# Designing a nanobody against the Yersinia pestis F1 operon positive regulatory protein

Target, the protein's AraC/XylS-type helix-turn-helix domain: NSIIQYIEENLESKFINIDCLVLYSGFSRRYLQISFKEYVGMPIGTYIRVRRASRAAALLRLTRLTIIEISAKLFYDSQQTFTREFKKIFGYTPRQYRMI

Starting nanobody, numbered sequentially along the chain: QWQLVESGGGLVQAGGSLRLSCTASGRTFSNNLIGWYRQTAGNEREWVAFIFPGGLSLYADSVKGRFTISRDNAKNTVYLQMNSLKPEDTAVYYCARGNVGVVGPRGMDYWGQGTPVTVSS

This is the structural model for those sequences.
């Protein structure tokens, strides 16, 4: 799915939301939400949220980037937002996750 | 080996409630994404709800506000509380396990056998 590939390739390049996907694909917002949900089994926004956190998990394990650097690299509003969101998904703070 | 066993299905009248349980044998749920899916005859499995290791719960629009997913790690069990049931909720309900970050039915590694739910009008 070209939408999935686009999301994965750009998680570190820019803030990804549905408007980016509309521009990339040329499809309407409604068509994207319906078709993506049918193909992937969940809403686009939810998918992006989870994938961003999953990319953060990879960066925590595979690089020496600081928590602040990862938060900025993945376009979270703040380190606090990143930490809260990451913990809700993975069950650990980013700092904890890196050490385990 | 991992086995998932669903229970709590049955026949219920519209407007009623059921509570489904999904219990894993073997390893714990603690690091896994757990989901509920449902399937009617001739259709692909439809996503219903997820619960993440950190407690984030997500729901399909069709069930939001009526269904609640929760987990009890001590009992290695995930629950789906289904309230205000509608005939459209009639399906076989499956519990599934996957890794965080892989979402959708293709990302689920283990599936239960299913528990049938029938909602009569």
């Amino acid at each position: 799915n070209s939408i999935i590939q686009y999301i994965e390739e750009n998680l570190e390049s820019k803030f990804i939301n549905i408007d980016c996907l509309v521009l990339y694909s040329g499809f309407s917002r409604r068509y994207l939400q319906i078709s993506f949900k049918e193909y992937v089994g969940m809403p686009i926004g939810t998918y992006i949220r989870v994938r961003r956190a999953s990319r953060a998990a990879a960066l925590l394990r595979l690089t020496r980037l600081t928590i602040i650097e990862i938060s900025a690299k993945l376009f979270y509003d703040s380190q606090q937002t990143f930490t809260r969101e990451f913990k809700k998904i993975f069950g650990y703070t980013p700092r904890q996750y890196r050490m385990i | 080996q991992w086995q998932l066993v669903e229970s709590g299905g049955g026949l219920v009248q519209a407007g009623g409630s059921l509570r489904l349980s999904c219990t894993a044998s073997g390893r714990t749920f603690s690091n896994n994404l757990i989901g509920w899916y449902r399937q009617t005859a001739g259709n692909e499995r439809e996503w219903v709800a997820f619960i993440f290791p950190g407690g984030l719960s997500l729901y399909a629009d069709s069930v939001k506000g009526r269904f609640t997913i929760s987990r009890d790690n001590a009992k290695n069990t995930v629950y789906l509380q289904m309230n205000s049931l509608k005939p459209e909720d009639t399906a076989v309900y499956y519990c599934a396990r996957g890794n965080v970050g892989v979402v959708g039915p293709r990302g689920m590694d283990y599936w239960g056998q299913g528990t049938p739910v029938t909602v009569s009008s």

All structures and outcomes here are computed predictions, with nothing measured in a laboratory.

## CDR2 and CDR3 against the target's helices

Binder Leu58, in CDR2, rests on target Thr46. Would Leu58Asp make a stronger or a weaker candidate?

Prediction: Stronger, it seems, and this design becomes the parent sequence, the base for further swaps. Asp58 hydrogen-bonds to target Thr46 and lies against Pro43. A short polar side chain probably suits the threonine hydroxyl better than leucine does.

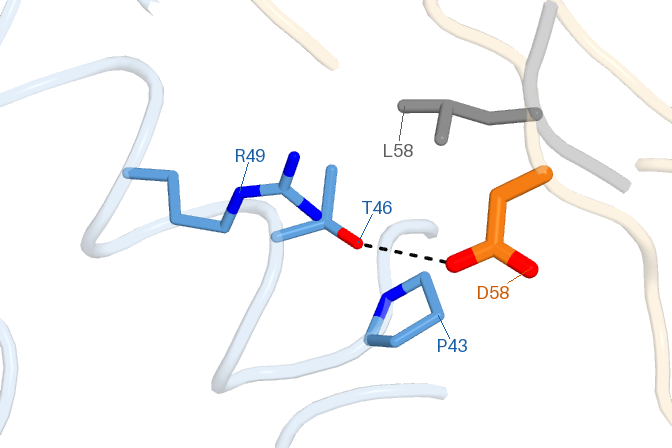
Leu58Asp near target Pro43, Thr46 and Arg49, with the old side chain gray, the new one orange and target residues blue. Each close-up shows one of several predicted models, with close polar atoms joined by dashes; the text counts only contacts that most of the models share.

Binder Val100, in CDR3, touches target Phe90. Should I expect Val100Leu to boost binding?

Prediction: No, expect a decline, so valine stays. Leu100 still meets target Phe90, suggesting that compact shape matters more here than extra hydrophobic surface.

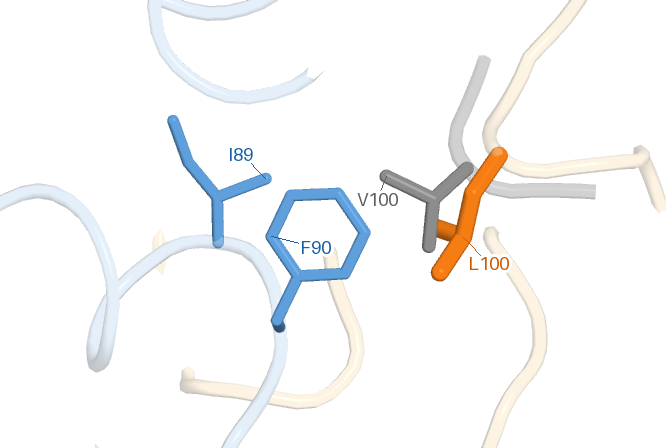
Val100Leu beside target Ile89 and Phe90.

Binder Tyr59, in CDR2, has no lasting target contact. Does Tyr59Trp send binding up, send it down or leave it flat?

Prediction: Up slightly, and the swap joins the parent sequence. Trp59 has no steady partner either, so the contacts leave this gain unexplained.

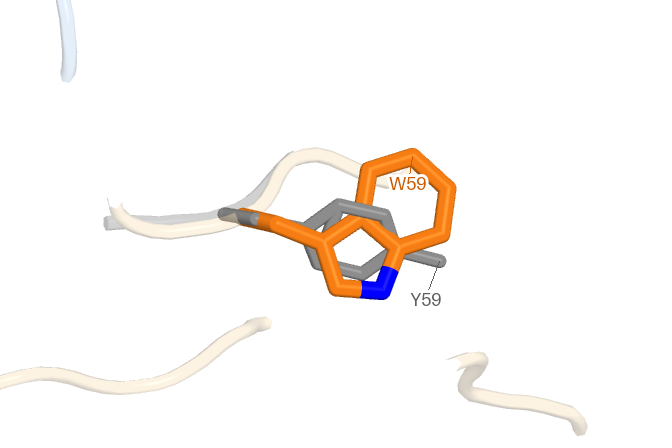
Tyr59Trp, with no target residue close enough to draw.

Binder Ser57, also in CDR2, makes no consistent contact with the target. Would Ser57Thr outcompete the parent sequence?

Prediction: No, plausibly it would lose, and serine is kept. Thr57 finds no partner, while binder Phe50 loses target Pro43 and Thr46, and binder Val103 loses target Tyr47. Despite new contacts elsewhere, the branched side chain may shift the loop unfavorably.

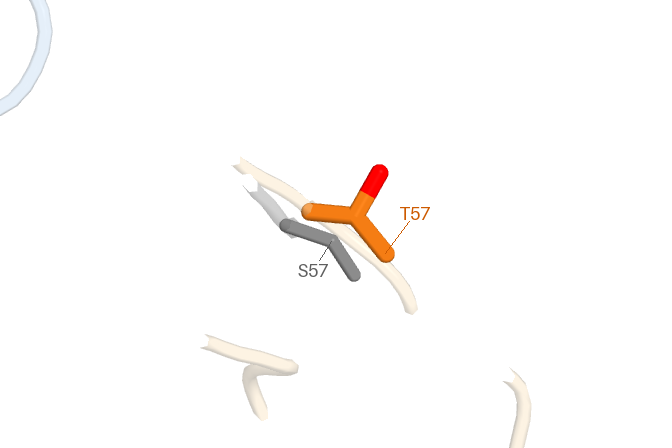
Ser57Thr, with no target residue in drawing range.

## CDR1 and the CDR2 turn

Binder Leu33, in CDR1, has no stable hold on the target. Is Leu33Ile a stronger or a weaker candidate?

Prediction: Neither; it seems equivalent and is not adopted. Ile33 also stays unengaged. CDR3 gains contacts with target Val40 and Gly41, perhaps offsetting a lost salt bridge between binder Asp61 and target Lys37.

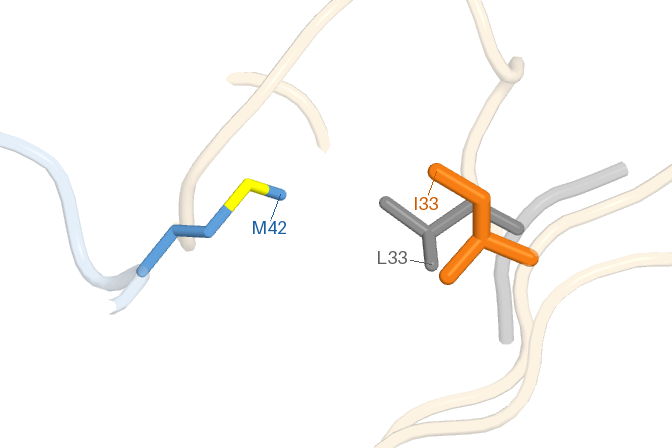
Leu33Ile near target Met42.

Binder Asn31, in CDR1, grazes target Tyr92, while binder Gly54, in CDR2, forms backbone hydrogen bonds with target Lys88 and Ile89. Should I expect Asn31Trp/Gly54Asp to boost binding?

Prediction: No, expect a steep decline, and both swaps are dropped. The nanobody can no longer be placed reliably. Losing glycine's flexibility could distort the turn, but the bulky tryptophan could also be responsible.

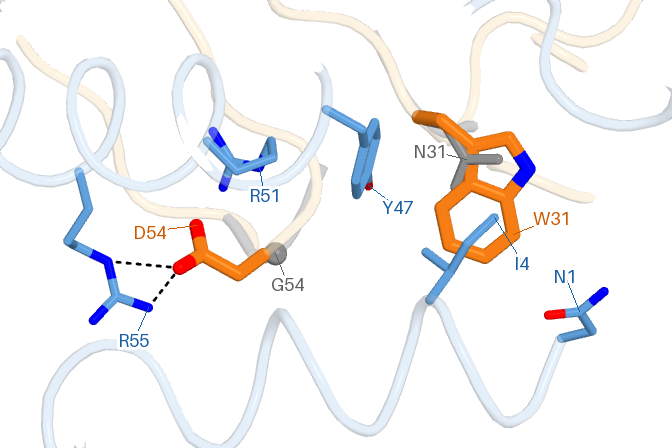
Asn31Trp/Gly54Asp, with the old binder overlaid on the new pose, near target Asn1, Ile4, Tyr47, Arg51 and Arg55.

Binder Leu56, in CDR2, lies against target Lys88 and Ile89 and shares a backbone hydrogen bond with that lysine. Up, down or flat: how does Leu56Asp affect binding?

Prediction: Far down, so leucine remains. No dependable binding arrangement emerges. Even beside a lysine, aspartate is probably a poor replacement for a side chain that covers nonpolar surface.

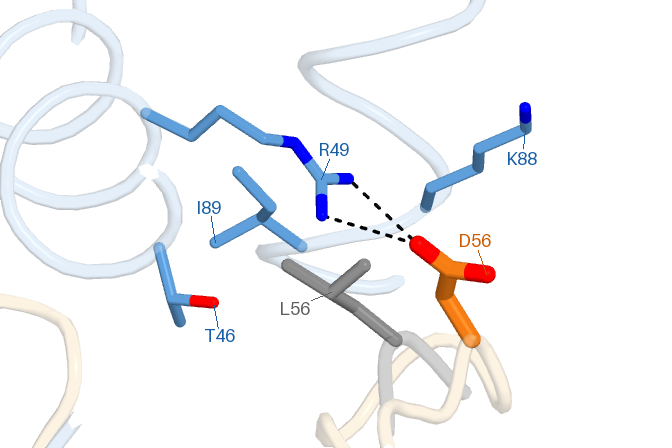
Leu56Asp with target Thr46, Arg49, Lys88 and Ile89.

## Along CDR3

Binder Val100 still touches target Phe90. Would Val100Leu outcompete the parent sequence now that it carries Trp59?

Prediction: No, plausibly it would lose again, and it is set aside. Leu100 keeps target Phe90 and adds a backbone hydrogen bond to target Ser54, but binder Lys64 approaches the similarly charged target Lys37. The repeated result suggests that valine fits better.

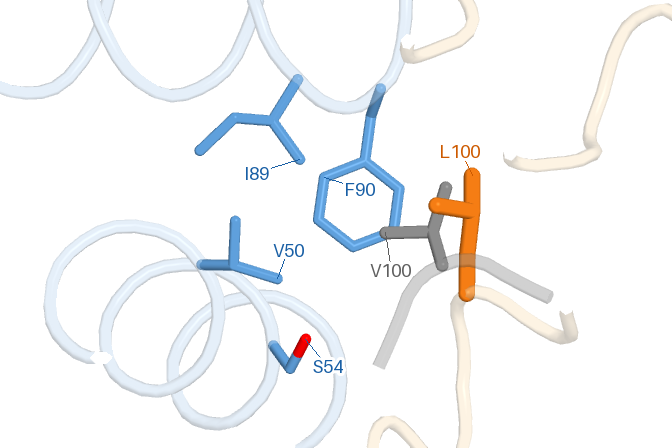
Val100Leu among target Val50, Ser54, Ile89 and Phe90.

Binder Gly101 only brushes target Arg51. Would Gly101Ser be a stronger or a weaker candidate?

Prediction: Neither, it seems, so the parent sequence stands. Ser101 hydrogen-bonds to target Arg51 through its backbone, and its small side chain apparently adds little.

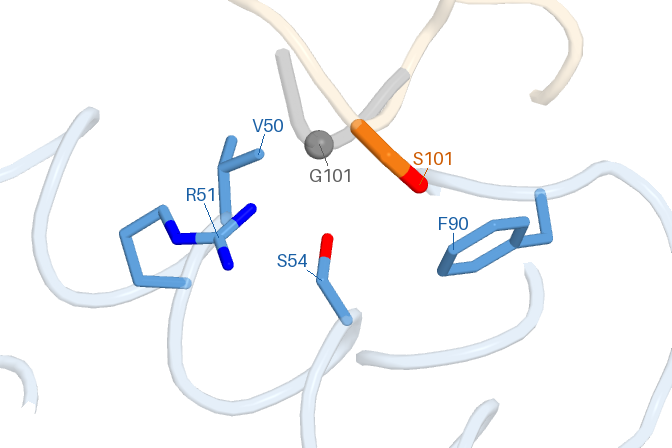
Gly101Ser near target Val50, Arg51, Ser54 and Phe90.

Binder Gly101 skims target Arg51, and binder Pro105 skims target Tyr39 and Val40. Should I expect a boost from Gly101Asp/Pro105Met?

Prediction: No, expect a slight decline; neither swap is kept. Asp101 makes a backbone hydrogen bond to target Arg51 but no salt bridge, and Met105 hardly reaches target Val40. Binder Arg106 gains target Tyr39, while binder Phe50 loses target Pro43. The two swaps' effects cannot be separated.

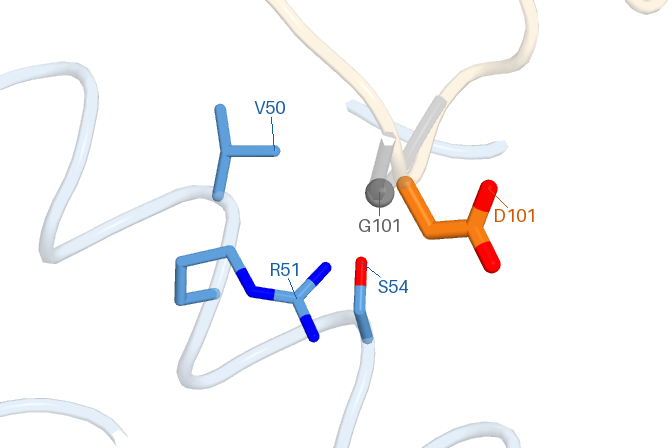
Gly101Asp near target Val50, Arg51 and Ser54.

Binder Val102 lacks a steady partner, and binder Pro105 lightly touches target Tyr39 and Val40. Is binding up, down or flat with Val102Gly/Pro105Arg?

Prediction: Up, and both swaps enter the parent sequence. Gly102 remains unengaged, Arg105 just brushes target Val40, and binder framework residue Trp47 gains target Gly41. These small changes explain little. A more flexible loop may settle better, though neither swap can be credited alone.

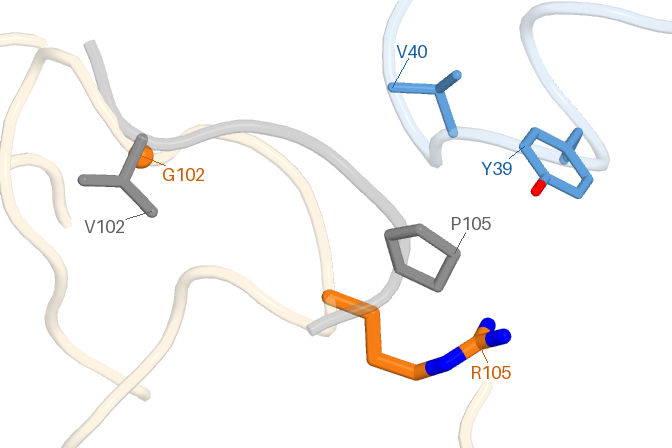
Val102Gly/Pro105Arg with target Tyr39 and Val40.

## Around target Met42 and Phe90

In CDR2, binder Phe50 covers target Met42, Pro43 and Thr46, and binder Pro53 rests on target Phe90. Would Phe50Tyr/Pro53Asn outcompete the parent sequence?

Prediction: No, plausibly it would lose by a wide margin, and it is discarded. Tyr50 keeps only target Met42 and Thr46, while Asn53 hydrogen-bonds to the backbone of target Phe90. Hydrogen bonds from binder Gly54 to target Lys88 and binder Asp58 to target Thr46 disappear. Added polarity at either position may unseat CDR2.

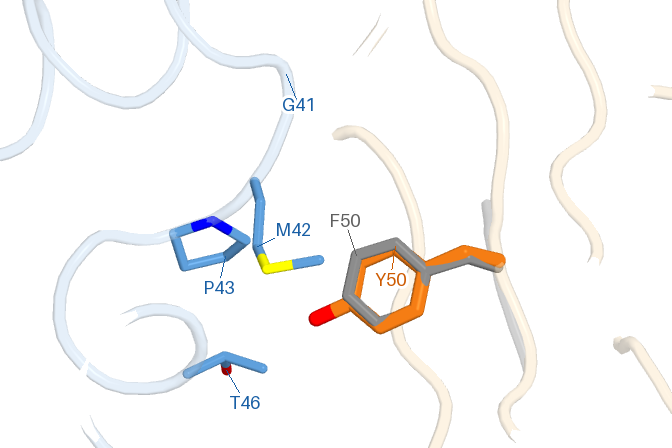
Phe50Tyr beside target Gly41, Met42, Pro43 and Thr46.

Binder Gly101, in CDR3, now makes a backbone hydrogen bond to target Arg51. Would Gly101Gln give a stronger or a weaker candidate?

Prediction: Stronger, it seems, and it becomes the parent sequence. Gln101 keeps that bond, adds one to the backbone of target Ser54, and reaches target Ala57 and Phe90. Binder Val103 also bonds to target Arg51, and binder Arg105 forms a salt bridge with target Glu8, though close to that positive arginine. The longer side chain probably fills space that glycine and serine leave empty.

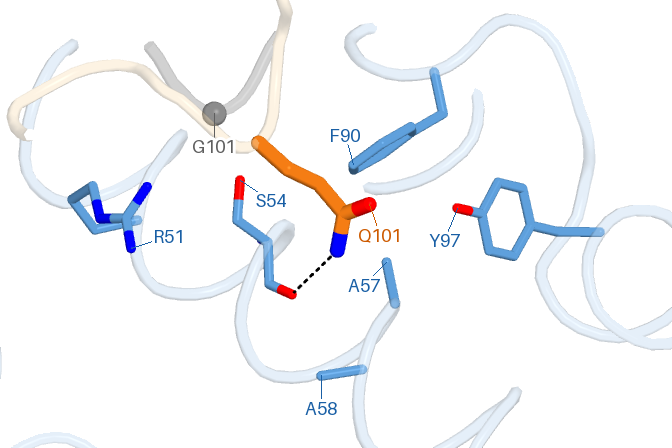
Gly101Gln among target Arg51, Ser54, Ala57, Ala58, Phe90 and Tyr97.

Binder Gln101 touches target Arg51, Ser54, Ala57 and Phe90. Should I expect Gln101Ile to boost binding?

Prediction: No, expect little change; glutamine stays. Ile101 retains only target Arg51 and Phe90, and the salt bridge to target Glu8 goes. Reaching the phenylalanine may therefore matter more than those extra polar contacts.

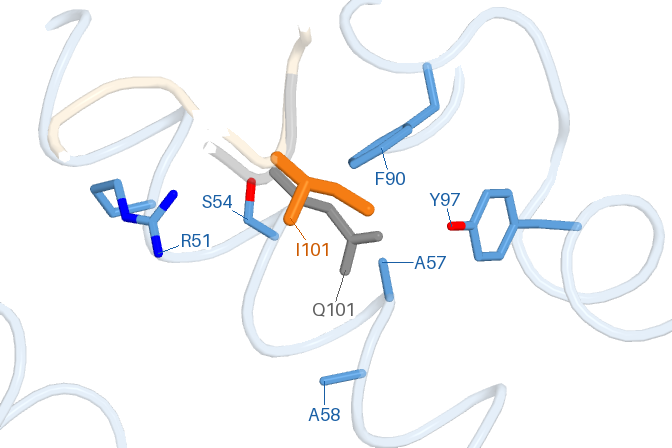
Gln101Ile among target Arg51, Ser54, Ala57, Ala58, Phe90 and Tyr97.

Binder Val103, in CDR3, nestles among target Met42, Tyr47 and Val50, with a backbone hydrogen bond to target Arg51. Up, down or flat: what does Val103Ser do to binding?

Prediction: Down, so valine is retained. Ser103 touches only target Met42. Serine is probably too small and polar for this hydrophobic patch, and new CDR3 hydrogen bonds to target Glu38, Tyr39 and Val40 apparently cannot compensate.

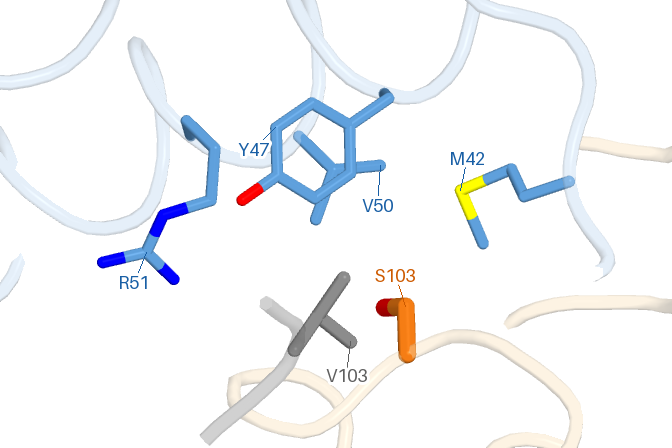
Val103Ser with target Met42, Tyr47, Val50 and Arg51.

## CDR2 and its neighbors

Binder Pro53 sits against target Phe90. Would Pro53Lys outcompete the parent sequence?

Prediction: No, plausibly it would lose heavily, and proline stays. Lys53 still meets target Phe90, but binder Asp58 loses target Pro43 and Thr46, and binder Gln101 loses its bond to target Arg51. Proline's rigid ring may hold CDR2 in a shape that supports the wider interface.

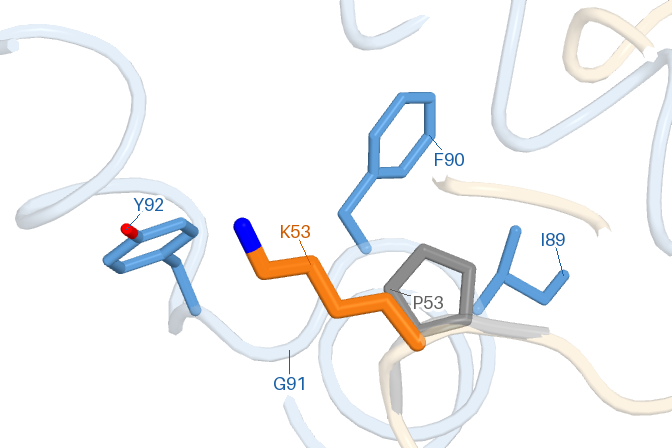
Pro53Lys beside target Ile89, Phe90, Gly91 and Tyr92.

Binder Asp58 touches target Pro43 and hydrogen-bonds to target Thr46. Is Asp58Gln a stronger or a weaker candidate?

Prediction: Much weaker, it seems, so aspartate remains. Gln58 still bonds to target Thr46, but binder Phe50 slips off target Pro43 and Thr46, and binder Phe52 off target Met42. Since leucine also trails aspartate, short length or negative charge probably matters beyond the hydrogen bond.

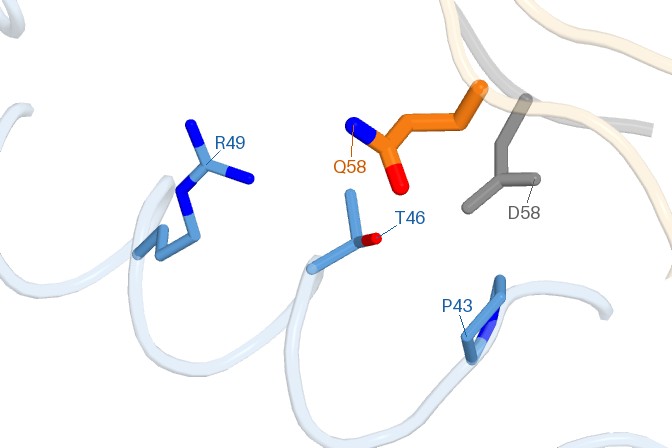
Asp58Gln near target Pro43, Thr46 and Arg49.

Binder Trp59 now grazes target Lys37, and binder Val100 leans on target Phe90. Should I expect Trp59Tyr/Val100Asn to boost binding?

Prediction: No, expect a large decline; the parent sequence stands. Neither new residue holds a target contact, and binder Gln101 loses its bond to target Arg51. Tyrosine was only slightly behind tryptophan earlier, which points toward the loss of valine's nonpolar contact, although this design does not isolate it.

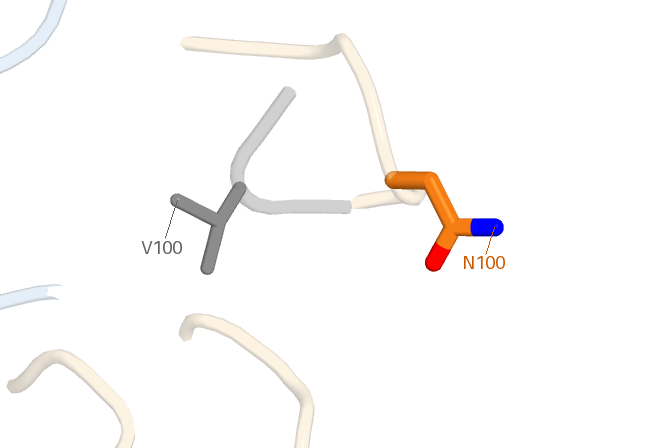
Val100Asn, with the old binder overlaid on the new pose and no target residue near enough to draw.

## The whole interface

The best design carries Leu58Asp/Tyr59Trp/Gly101Gln/Val102Gly/Pro105Arg. It is predicted to bind far better than the starting nanobody, with a confidently modelled interface.

Its sequence: QWQLVESGGGLVQAGGSLRLSCTASGRTFSNNLIGWYRQTAGNEREWVAFIFPGGLSDWADSVKGRFTISRDNAKNTVYLQMNSLKPEDTAVYYCARGNVQGVGRRGMDYWGQGTPVTVSS

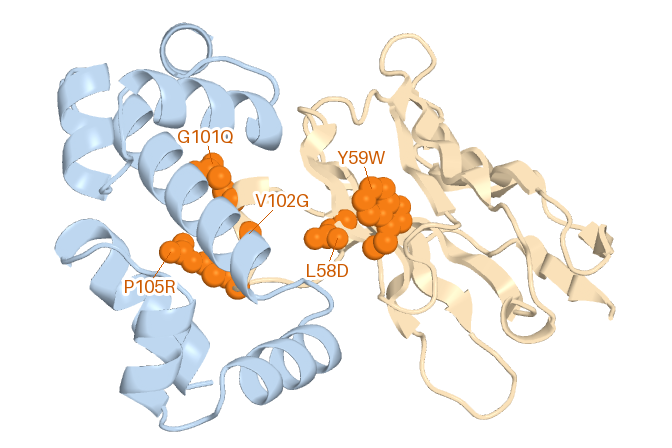
The final complex, with the target pale blue, the binder pale orange and side chains that differ from the start as orange spheres.

What does this target want from a binder? The predictions favor nonpolar side chains in CDR2 (Phe50, Phe52, Pro53 and Leu56) and compact valines at CDR3 positions 100 and 103, together covering target Met42, Pro43, Tyr47, Val50, Ile89 and Phe90. Around them, binder Gly54, Gly55 and Leu56 bond to the backbone of target Lys88, and a short aspartate at binder position 58 bonds to target Thr46. Binder framework residues Trp47 and Asp61 meet target Lys37, though neither they nor binder Phe52 and Gly55 are tested by a swap.

The predictions also favor a side chain at binder position 101 that reaches target Phe90, either glutamine or isoleucine, along with the binder's Gly102 and Arg105 as a pair and, slightly, Trp59. They argue against polar or charged replacements in the nonpolar core, longer side chains at binder positions 58 and 100, and threonine at 57.